Minibinder design against the urease accessory protein UreE

The starting design is a 69-residue helical minibinder that rests against the strands and neighbouring loops of UreE from Viridibacillus. Everything said here about structure and binding comes from computed predictions, not from measurement.

Target sequence: MIIEEIVTNLEQMNPNDIKKRHMEKVYLESAHLMKRIQRVKTDHGNELGIRLKAPRDLVAGDVLYMDENNMIVIDVLSDDLLVISPRDIKEMGTIAHQLGNRHLPAQFEENDMLVQYDYLVEELLQELGIPFKREERKVKQAFRHIGHSHD

Starting binder sequence: MPKFGEETVELLDQAISIAVFKLESQTFDDFLDYLFNYVVEKLGIKSPKIQKELFKFARKYLRRLWYNN

Backbone model:
Amino acid sequence: MIIEEIVTNLEQMNPNDIKKRHMEKVYLESAHLMKRIQRVKTDHGNELGIRLKAPRDLVAGDVLYMDENNMIVIDVLSDDLLVISPRDIKEMGTIAHQLGNRHLPAQFEENDMLVQYDYLVEELLQELGIPFKREERKVKQAFRHIGHSHD
Amino acid sequence: MPKFGEETVELLDQAISIAVFKLESQTFDDFLDYLFNYVVEKLGIKSPKIQKELFKFARKYLRRLWYNN
């Protein structure tokens, strides 16, 4: 079976519509969310081909297949993250500017900056005295480099 | 310089759908080689000059799809 388009995302579905269906999961590393062409396997051992026609990344909760009784959904494996919690806009500006200069991809949630674990980044945060923690977490979307539209 | 049109793109798409299941390695280079050879065989392309241009075209086409480019 070849998946050429994403049906919907779990966040866009009514909870009753989700729970009435048997859910098969495809577990992906976050870096593989950027792959429009890949062979994947579900947690039930079923093999699928992904070949997206539209120019988009996969996102956690994306529904690859759905019928009345069944659905196949993307789930993302955990990343080893630095969760950076700057205390004010000056600290956020400081760390975002420095990590941006290093071309490190980042994601932002409310008051936190997320980057993948790097011991040099950890040392920088310690030197700057900016609050952070190291945490395993499932991200919703891939980490992409700023201005990175071609490899 | 040969131009590659709709038929070539259709063959490339067919080749991608086959390669995704057939290839043991899922690398860009292995897909590109499969796509190239598939189209060469289907179109009966014998000219080395035309084959070189097909390879460039297939590479560009696959790269646009590979990382959402």
């Amino acid at each position: 079976m070849i998946i050429e388009e994403i049906v919907t995302n779990l966040e866009q579905m009514n909870p009753n519509d989700i729970k009435k269906r048997h859910m098969e999961k495809v577990y992906l590393e976050s870096a593989h969310l950027m792959k429009r062409i890949q062979r994947v396997k579900t947690d039930h051992g079923n093999e699928l081909g992904i070949r997206l026609k539209a120019p988009r990344d996969l996102v956690a909760g994306d529904v690859l297949y759905m019928d009345e009784n069944n659905m196949i959904v993307i789930d993302v494996l955990s990343d080893d993250l630095l969760v950076i919690s700057p205390r004010d806009i000056k600290e956020m500006g400081t760390i975002a500017h420095q990590l941006g200069n290093r071309h490190l991809p980042a994601q932002f949630e409310e008051n936190d900056m997320l980057v993948q674990y790097d011991y040099l980044v950890e040392e920088l945060l310690q030197e700057l005295g900016i609050p952070f923690k190291r945490e395993e977490r499932k991200v919703k979307q891939a980490f992409r480099h700023i201005g990175h539209s071609h490899d | 310089m040969p131009k590659f049109g709709e038929e070539t793109v259709e063959l490339l798409d067919q080749a991608i759908s086959i390669a995704v299941f057939k290839l043991e390695s899922q690398t860009f280079d292995d897909f590109l080689d499969y796509l190239f050879n598939y189209v060469v065989e289907k179109l009966g392309i014998k000219s080395p000059k035309i084959q070189k241009e097909l390879f460039k075209f297939a590479r560009k086409y696959l790269r646009r799809l590979w990382y959402n480019n």

On the binder's first helix, Asp13 forms a salt bridge with target Arg51, while Val20 and Phe21 lie over target Gly49. These two and Leu23 make backbone hydrogen bonds to target Arg39. Binder Ile16, Phe31, Leu65 and Trp66 gather around target Ile37, and the tail reaches the target's loops. Each variant is compared with the parent, the best design up to that point, which is initially the starting design.

The binder is changed by mutating leucine 62 to aspartate and tyrosine 67 to phenylalanine, and what follows is a large impairment in predicted binding. In the parent, Leu62 on the third helix only grazes target Ile37, and Tyr67 in the tail grazes target Arg144. The variant has no reliable pose. A charge beside a hydrophobic patch is plausibly more costly than a lost hydroxyl, though the two effects are not separated.

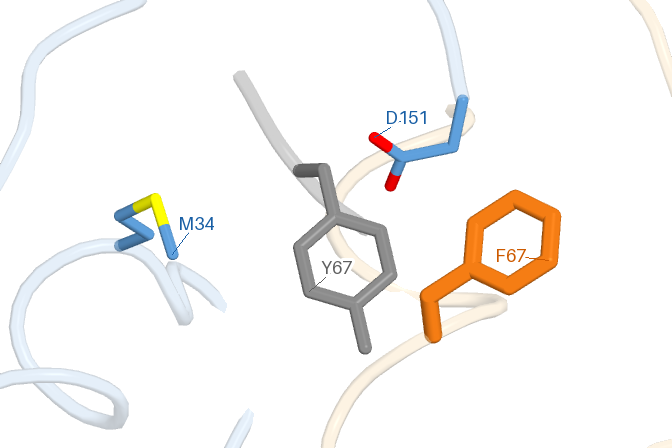
Tyrosine 67 to phenylalanine, laid onto the parent's pose near target Met34 and Asp151, with the old side chain gray, the new one orange and target residues blue. The close-ups each come from a single predicted structure, whose polar contacts are dashed; only those that persist from model to model count as bonds in the text.

With leucine 62 to valine and asparagine 69 to tyrosine, predicted binding gets worse. Val62 no longer reaches target Ile37. The terminal Asn69 lies against target Ser149 and His150, whereas tyrosine only brushes target Arg144 and His150. Binder Arg64 also loses its backbone hydrogen bond to target Arg36, so this end of the binder appears less well seated.

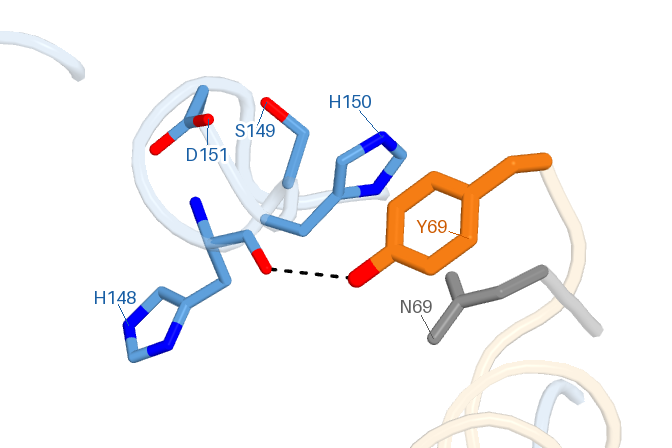
Asparagine 69 to tyrosine, with target His148, Ser149, His150 and Asp151.

The variant with phenylalanine 31 to alanine and phenylalanine 36 to tyrosine is predicted to bind much worse. Both are on the second helix, where Phe31 contacts target Ile37 and Phe36 has no lasting contact. No dependable pose emerges. Removing the ring at 31 may leave a hollow in the surface that receives the isoleucine.

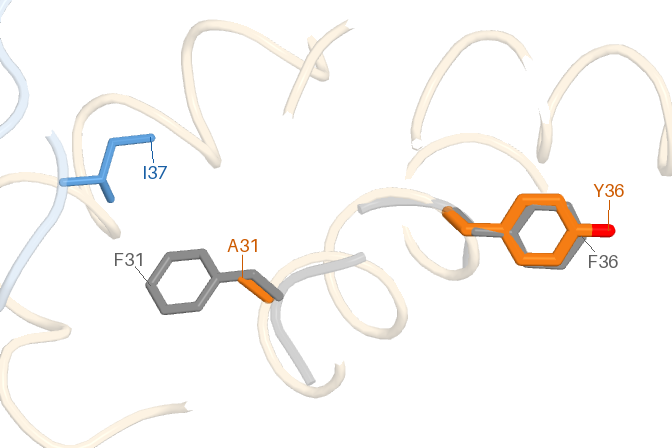
Phenylalanine 31 to alanine and phenylalanine 36 to tyrosine, laid onto the parent's pose near target Ile37.

Lysine 22 is changed to glutamine and leucine 23 to glutamate, with essentially no change in predicted binding. Position 22 skims target Arg39 either way. Glu23 loses the backbone hydrogen bond to that arginine and forms no salt bridge in its place. New contacts may compensate: binder Gln26 bonds to the backbone of target Arg39, Trp66 pairs backbones with target Arg36, and Tyr67 meets target Met34. The parent is kept.

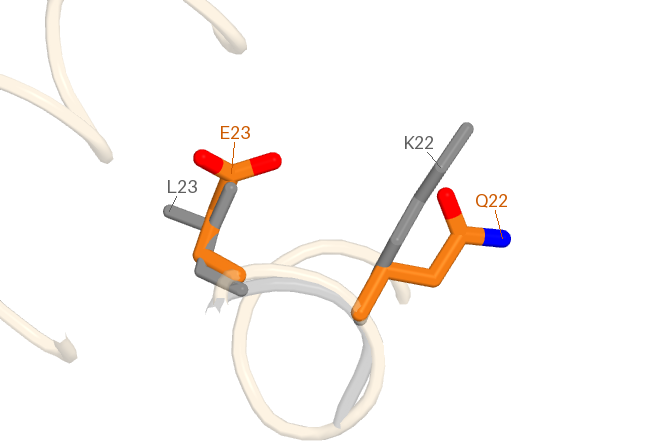
Leucine 23 to glutamate and lysine 22 to glutamine, with no target residue near enough to draw.

Mutating phenylalanine 21 to methionine and phenylalanine 31 to alanine impairs predicted binding. The parent's Phe21 spreads across target Ile2, Glu47, Leu48 and Gly49, and the variant cannot be placed with confidence. A flat ring probably covers the surface at a glycine better than a flexible chain does, but the loss of Phe31 from target Ile37 could also account for the result.

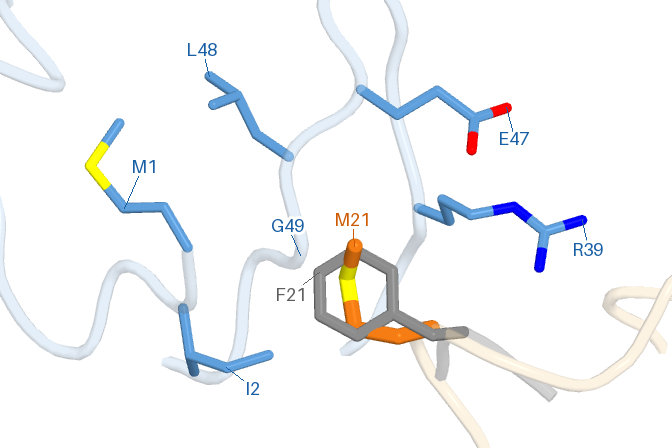
Phenylalanine 21 to methionine, with target Ile2, Arg39, Glu47, Leu48 and Gly49.

When it comes to aspartate 13 to tyrosine and asparagine 68 to leucine, modelled binding gets worse. Tyr13 hydrogen-bonds to target Arg51 and leans on it and target Lys53, and binder Ser17 gains a bond to the same arginine, but the salt bridge is gone. Leu68 gives up the asparagine's hydrogen bonds to target Arg56 and Asp57, along with its packing there. Either loss may outweigh the new contacts.

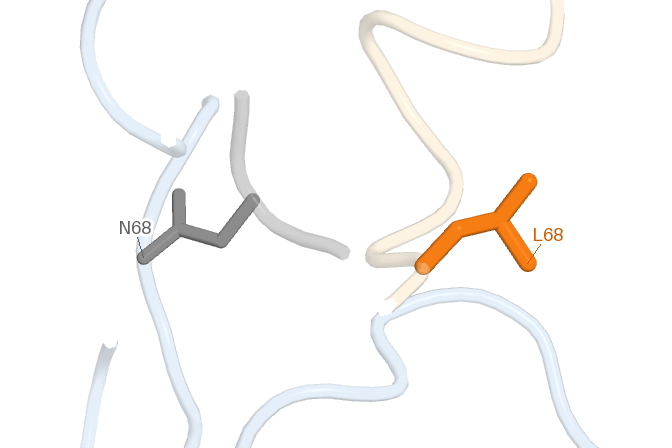
Asparagine 68 to leucine, with the old binder laid onto the new pose and no target residue near enough to draw.

The phenylalanine 21 to arginine and tryptophan 66 to methionine variant is expected to bind far worse. It removes the rings that cover target Gly49 and flank target Ile37, and its pose is uncertain. Arginine at 21 would also bring a positive charge close to target Arg39, which nearby target Glu47 may not offset.

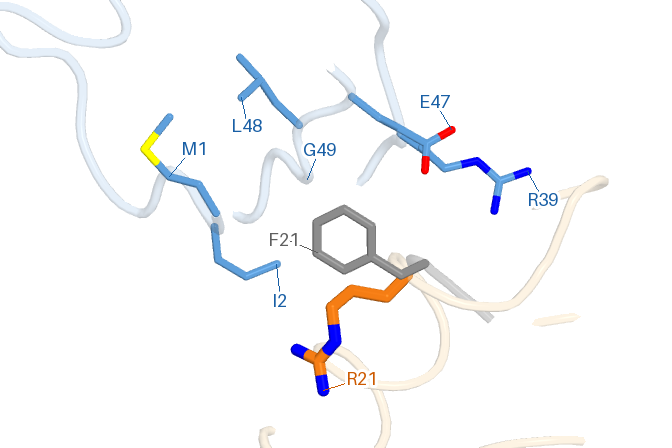
Phenylalanine 21 to arginine, laid onto the parent's pose among target Ile2, Arg39, Glu47, Leu48 and Gly49.

Valine 20 is changed to tryptophan and arginine 63 to tryptophan, and the outcome is a steep decline in predicted binding. Val20 fits against target Arg39 and Gly49, while Arg63 on the third helix has no persistent contact. No trustworthy pose is found, perhaps because an indole at 20 is too large to let the helix settle onto the strands.

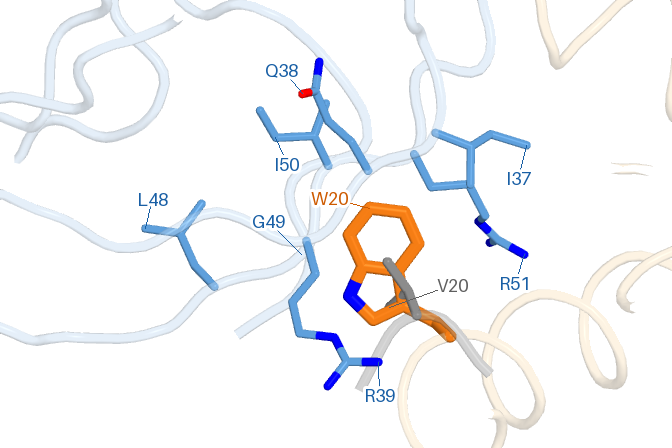
Valine 20 to tryptophan, with target Ile37, Arg39, Gly49 and Arg51.

The mutations leucine 65 to isoleucine and asparagine 69 to aspartate have no net effect on predicted binding. Ile65 stays on target Ile37 but trades target Arg51 for Arg36. Asp69 leaves target Ser149 and His150 for a salt bridge with target Arg144. Binder Tyr67 and Asn68 gain contacts around target Met34, while Arg64 loses its bond to target Arg36. The tail seems to have comparable ways of sitting, and the parent stays.

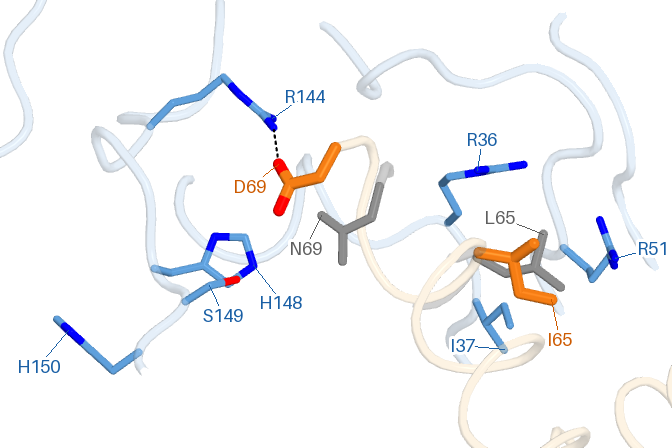
Asparagine 69 to aspartate and leucine 65 to isoleucine, with target Arg36, Ile37, Arg51, Arg144 and His150.

With glutamate 24 to alanine and arginine 63 to isoleucine, computed binding gets worse. Loop position 24 is at the fringe of target Arg39 before and after, and position 63 remains out of contact. Binder Phe21 slips from target Glu47, and Asn69 from target His150. The mutated residues' own contacts do not explain the decline, though a lost acid near an arginine may contribute.

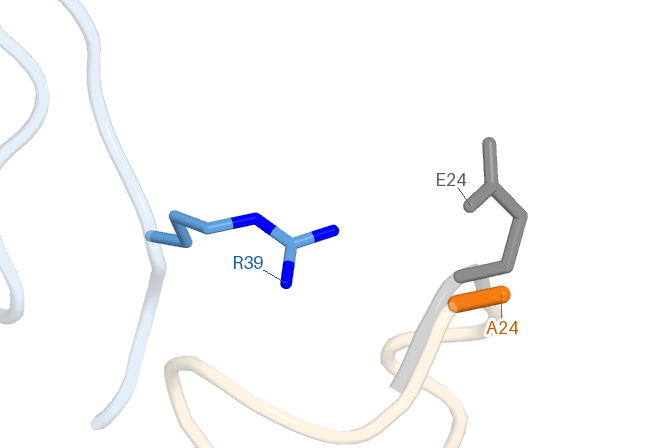
Glutamate 24 to alanine, beside target Arg39.

The valine 20 to tyrosine and tryptophan 66 to tyrosine variant is predicted to bind much worse. The parent's contacts from these positions to target Arg39, Gly49 and Ile37 give way to an unresolved pose. As with tryptophan, crowding at 20 is a reasonable inference, although Trp66 is replaced too.

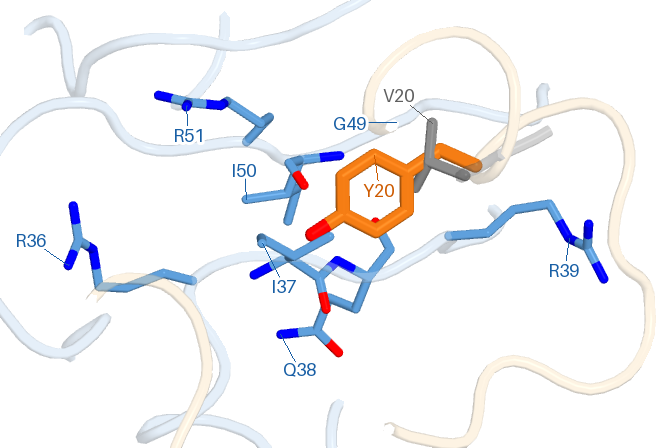
Valine 20 to tyrosine, laid onto the parent's pose near target Ile37, Arg39, Gly49 and Arg51.

Tyrosine 61 and leucine 65 are both changed to methionine, and predicted binding declines. Met61 lacks the tyrosine's hydrogen bond to target Arg51, and Met65 keeps that arginine but leaves target Ile37. Binder Asp13 gains a salt bridge with target Lys53 and Tyr67 reaches target Met34, while contacts with target Glu47 and His150 lapse. The gains apparently do not repay the third helix's looser fit.

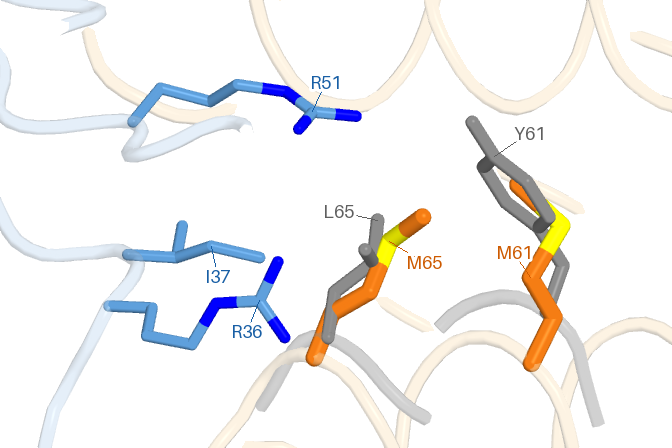
Leucine 65 to methionine and tyrosine 61 to methionine, with target Arg36, Ile37 and Arg51.

Mutating tyrosine 67 to alanine and asparagine 68 to isoleucine has no net effect on modelled binding, so the parent is retained. Ala67 makes a backbone hydrogen bond to target Arg144, which the tyrosine only grazes. Ile68 loses all the asparagine's contacts, including those with target Arg56 and Asp57. These therefore look dispensable, which points tentatively to the Asp13 mutation as the cost in the earlier Tyr13 and Leu68 variant.

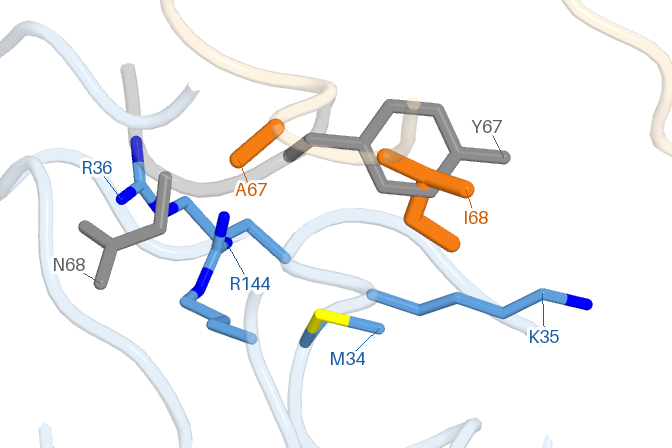
Asparagine 68 to isoleucine and tyrosine 67 to alanine, with the old binder laid onto the new pose near target Met34, Lys35, Arg36 and Arg144.

With valine 20 to isoleucine and glutamate 41 to lysine, predicted binding gets better. Ile20 keeps the packing and backbone bond at target Arg39, and now reaches target Ile37 and Arg51 in place of Gly49. Position 41 on the second helix stays off the target, and the tail sheds contacts with target Arg36, Asp57 and His150. One extra carbon may fill space that a ring would overfill, though Lys41 could contribute indirectly. This variant becomes the parent.

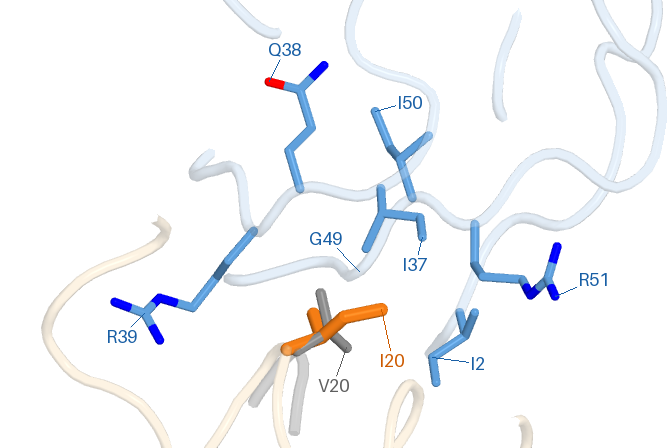
Valine 20 to isoleucine, with target Ile37, Arg39, Gly49 and Arg51.

The variant with isoleucine 16 to tyrosine and leucine 62 to tyrosine is expected to bind far worse. Ile16 sits on target Ile37 and Leu62 at its edge, and with both enlarged no convincing pose remains. Bulky, polar-tipped rings probably leave too little room for the target side chain.

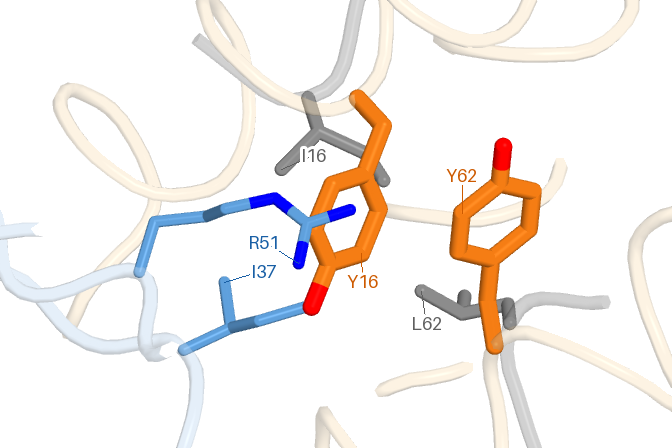
Isoleucine 16 to tyrosine and leucine 62 to tyrosine, laid onto the parent's pose near target Ile37 and Arg51.

Leucine 23 is changed to serine and aspartate 29 to lysine, and predicted binding improves. Ser23 preserves the backbone bond to target Arg39, so leucine's bulk seems unnecessary in this loop. Position 29 on the second helix is out of contact either way. Packing against target Arg51 passes from binder Ile20 to Ile16, and Asn68 regains its bond to target Asp57. These small shifts do not clearly explain the gain. Both mutations carry into the new parent.

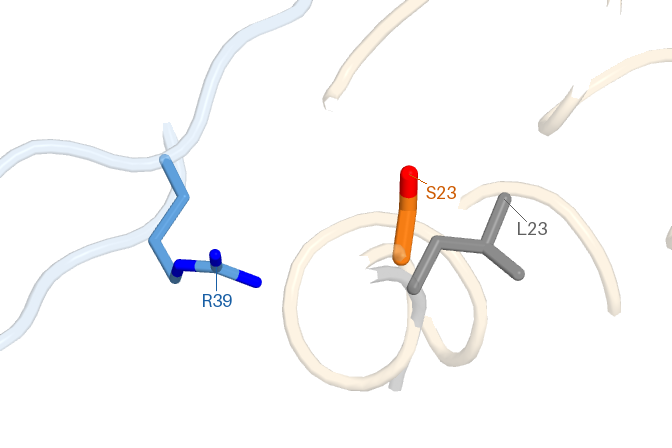
Leucine 23 to serine, beside target Arg39.

The binder is changed by leucine 32 to valine and lysine 60 to arginine, and what follows is enhanced predicted binding. Neither position, on the second and third helices respectively, holds a contact with the target before or after. Contacts offer no explanation, and an effect on the binder's own fold is only a possibility. Both mutations are kept.

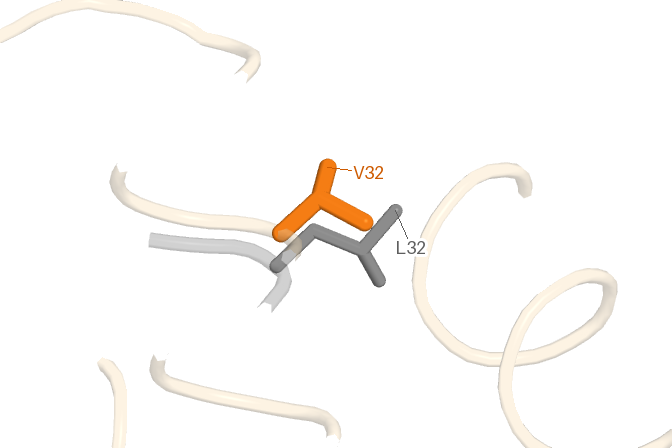
Leucine 32 to valine, with no target residue near enough to draw.

This last variant is the best overall, with a confidently modelled interface and predicted binding far better than the starting design's. It carries Ile20, Ser23, Lys29, Val32, Lys41 and Arg60.

Final binder sequence: MPKFGEETVELLDQAISIAIFKSESQTFKDFVDYLFNYVVKKLGIKSPKIQKELFKFARRYLRRLWYNN

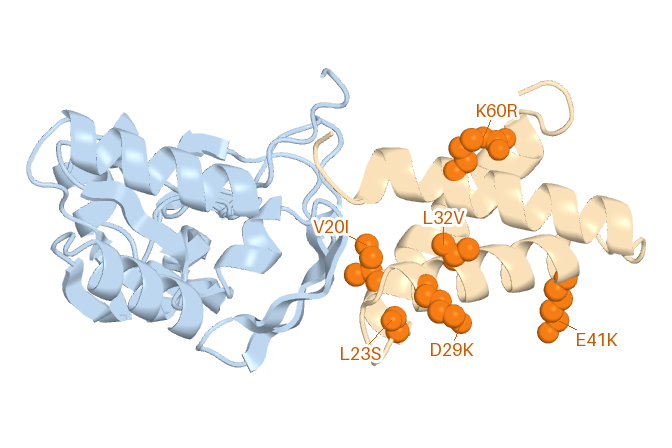
The whole final complex, with the target pale blue, the binder pale orange and the side chains that differ from the start as orange spheres.

The predictions favor a close hydrophobic fit around target Ile37, supplied by binder Ile16, Ile20, Phe31 and Trp66. They favor a medium, branched side chain at binder position 20, a flat ring at 21 over target Leu48 and Gly49, and an aspartate at 13 facing target Arg51. Target Arg39 is held through hydrogen bonds involving the backbone at binder positions 20, 21, 23 and 26, with a small polar residue sufficing at 23. The tail accepts more varied chemistry. Since mutations are always paired, individual effects remain inferences, but the predictions disfavor large rings at binder positions 16 and 20, removing the rings at 21, 31 or 66, and replacing Leu62.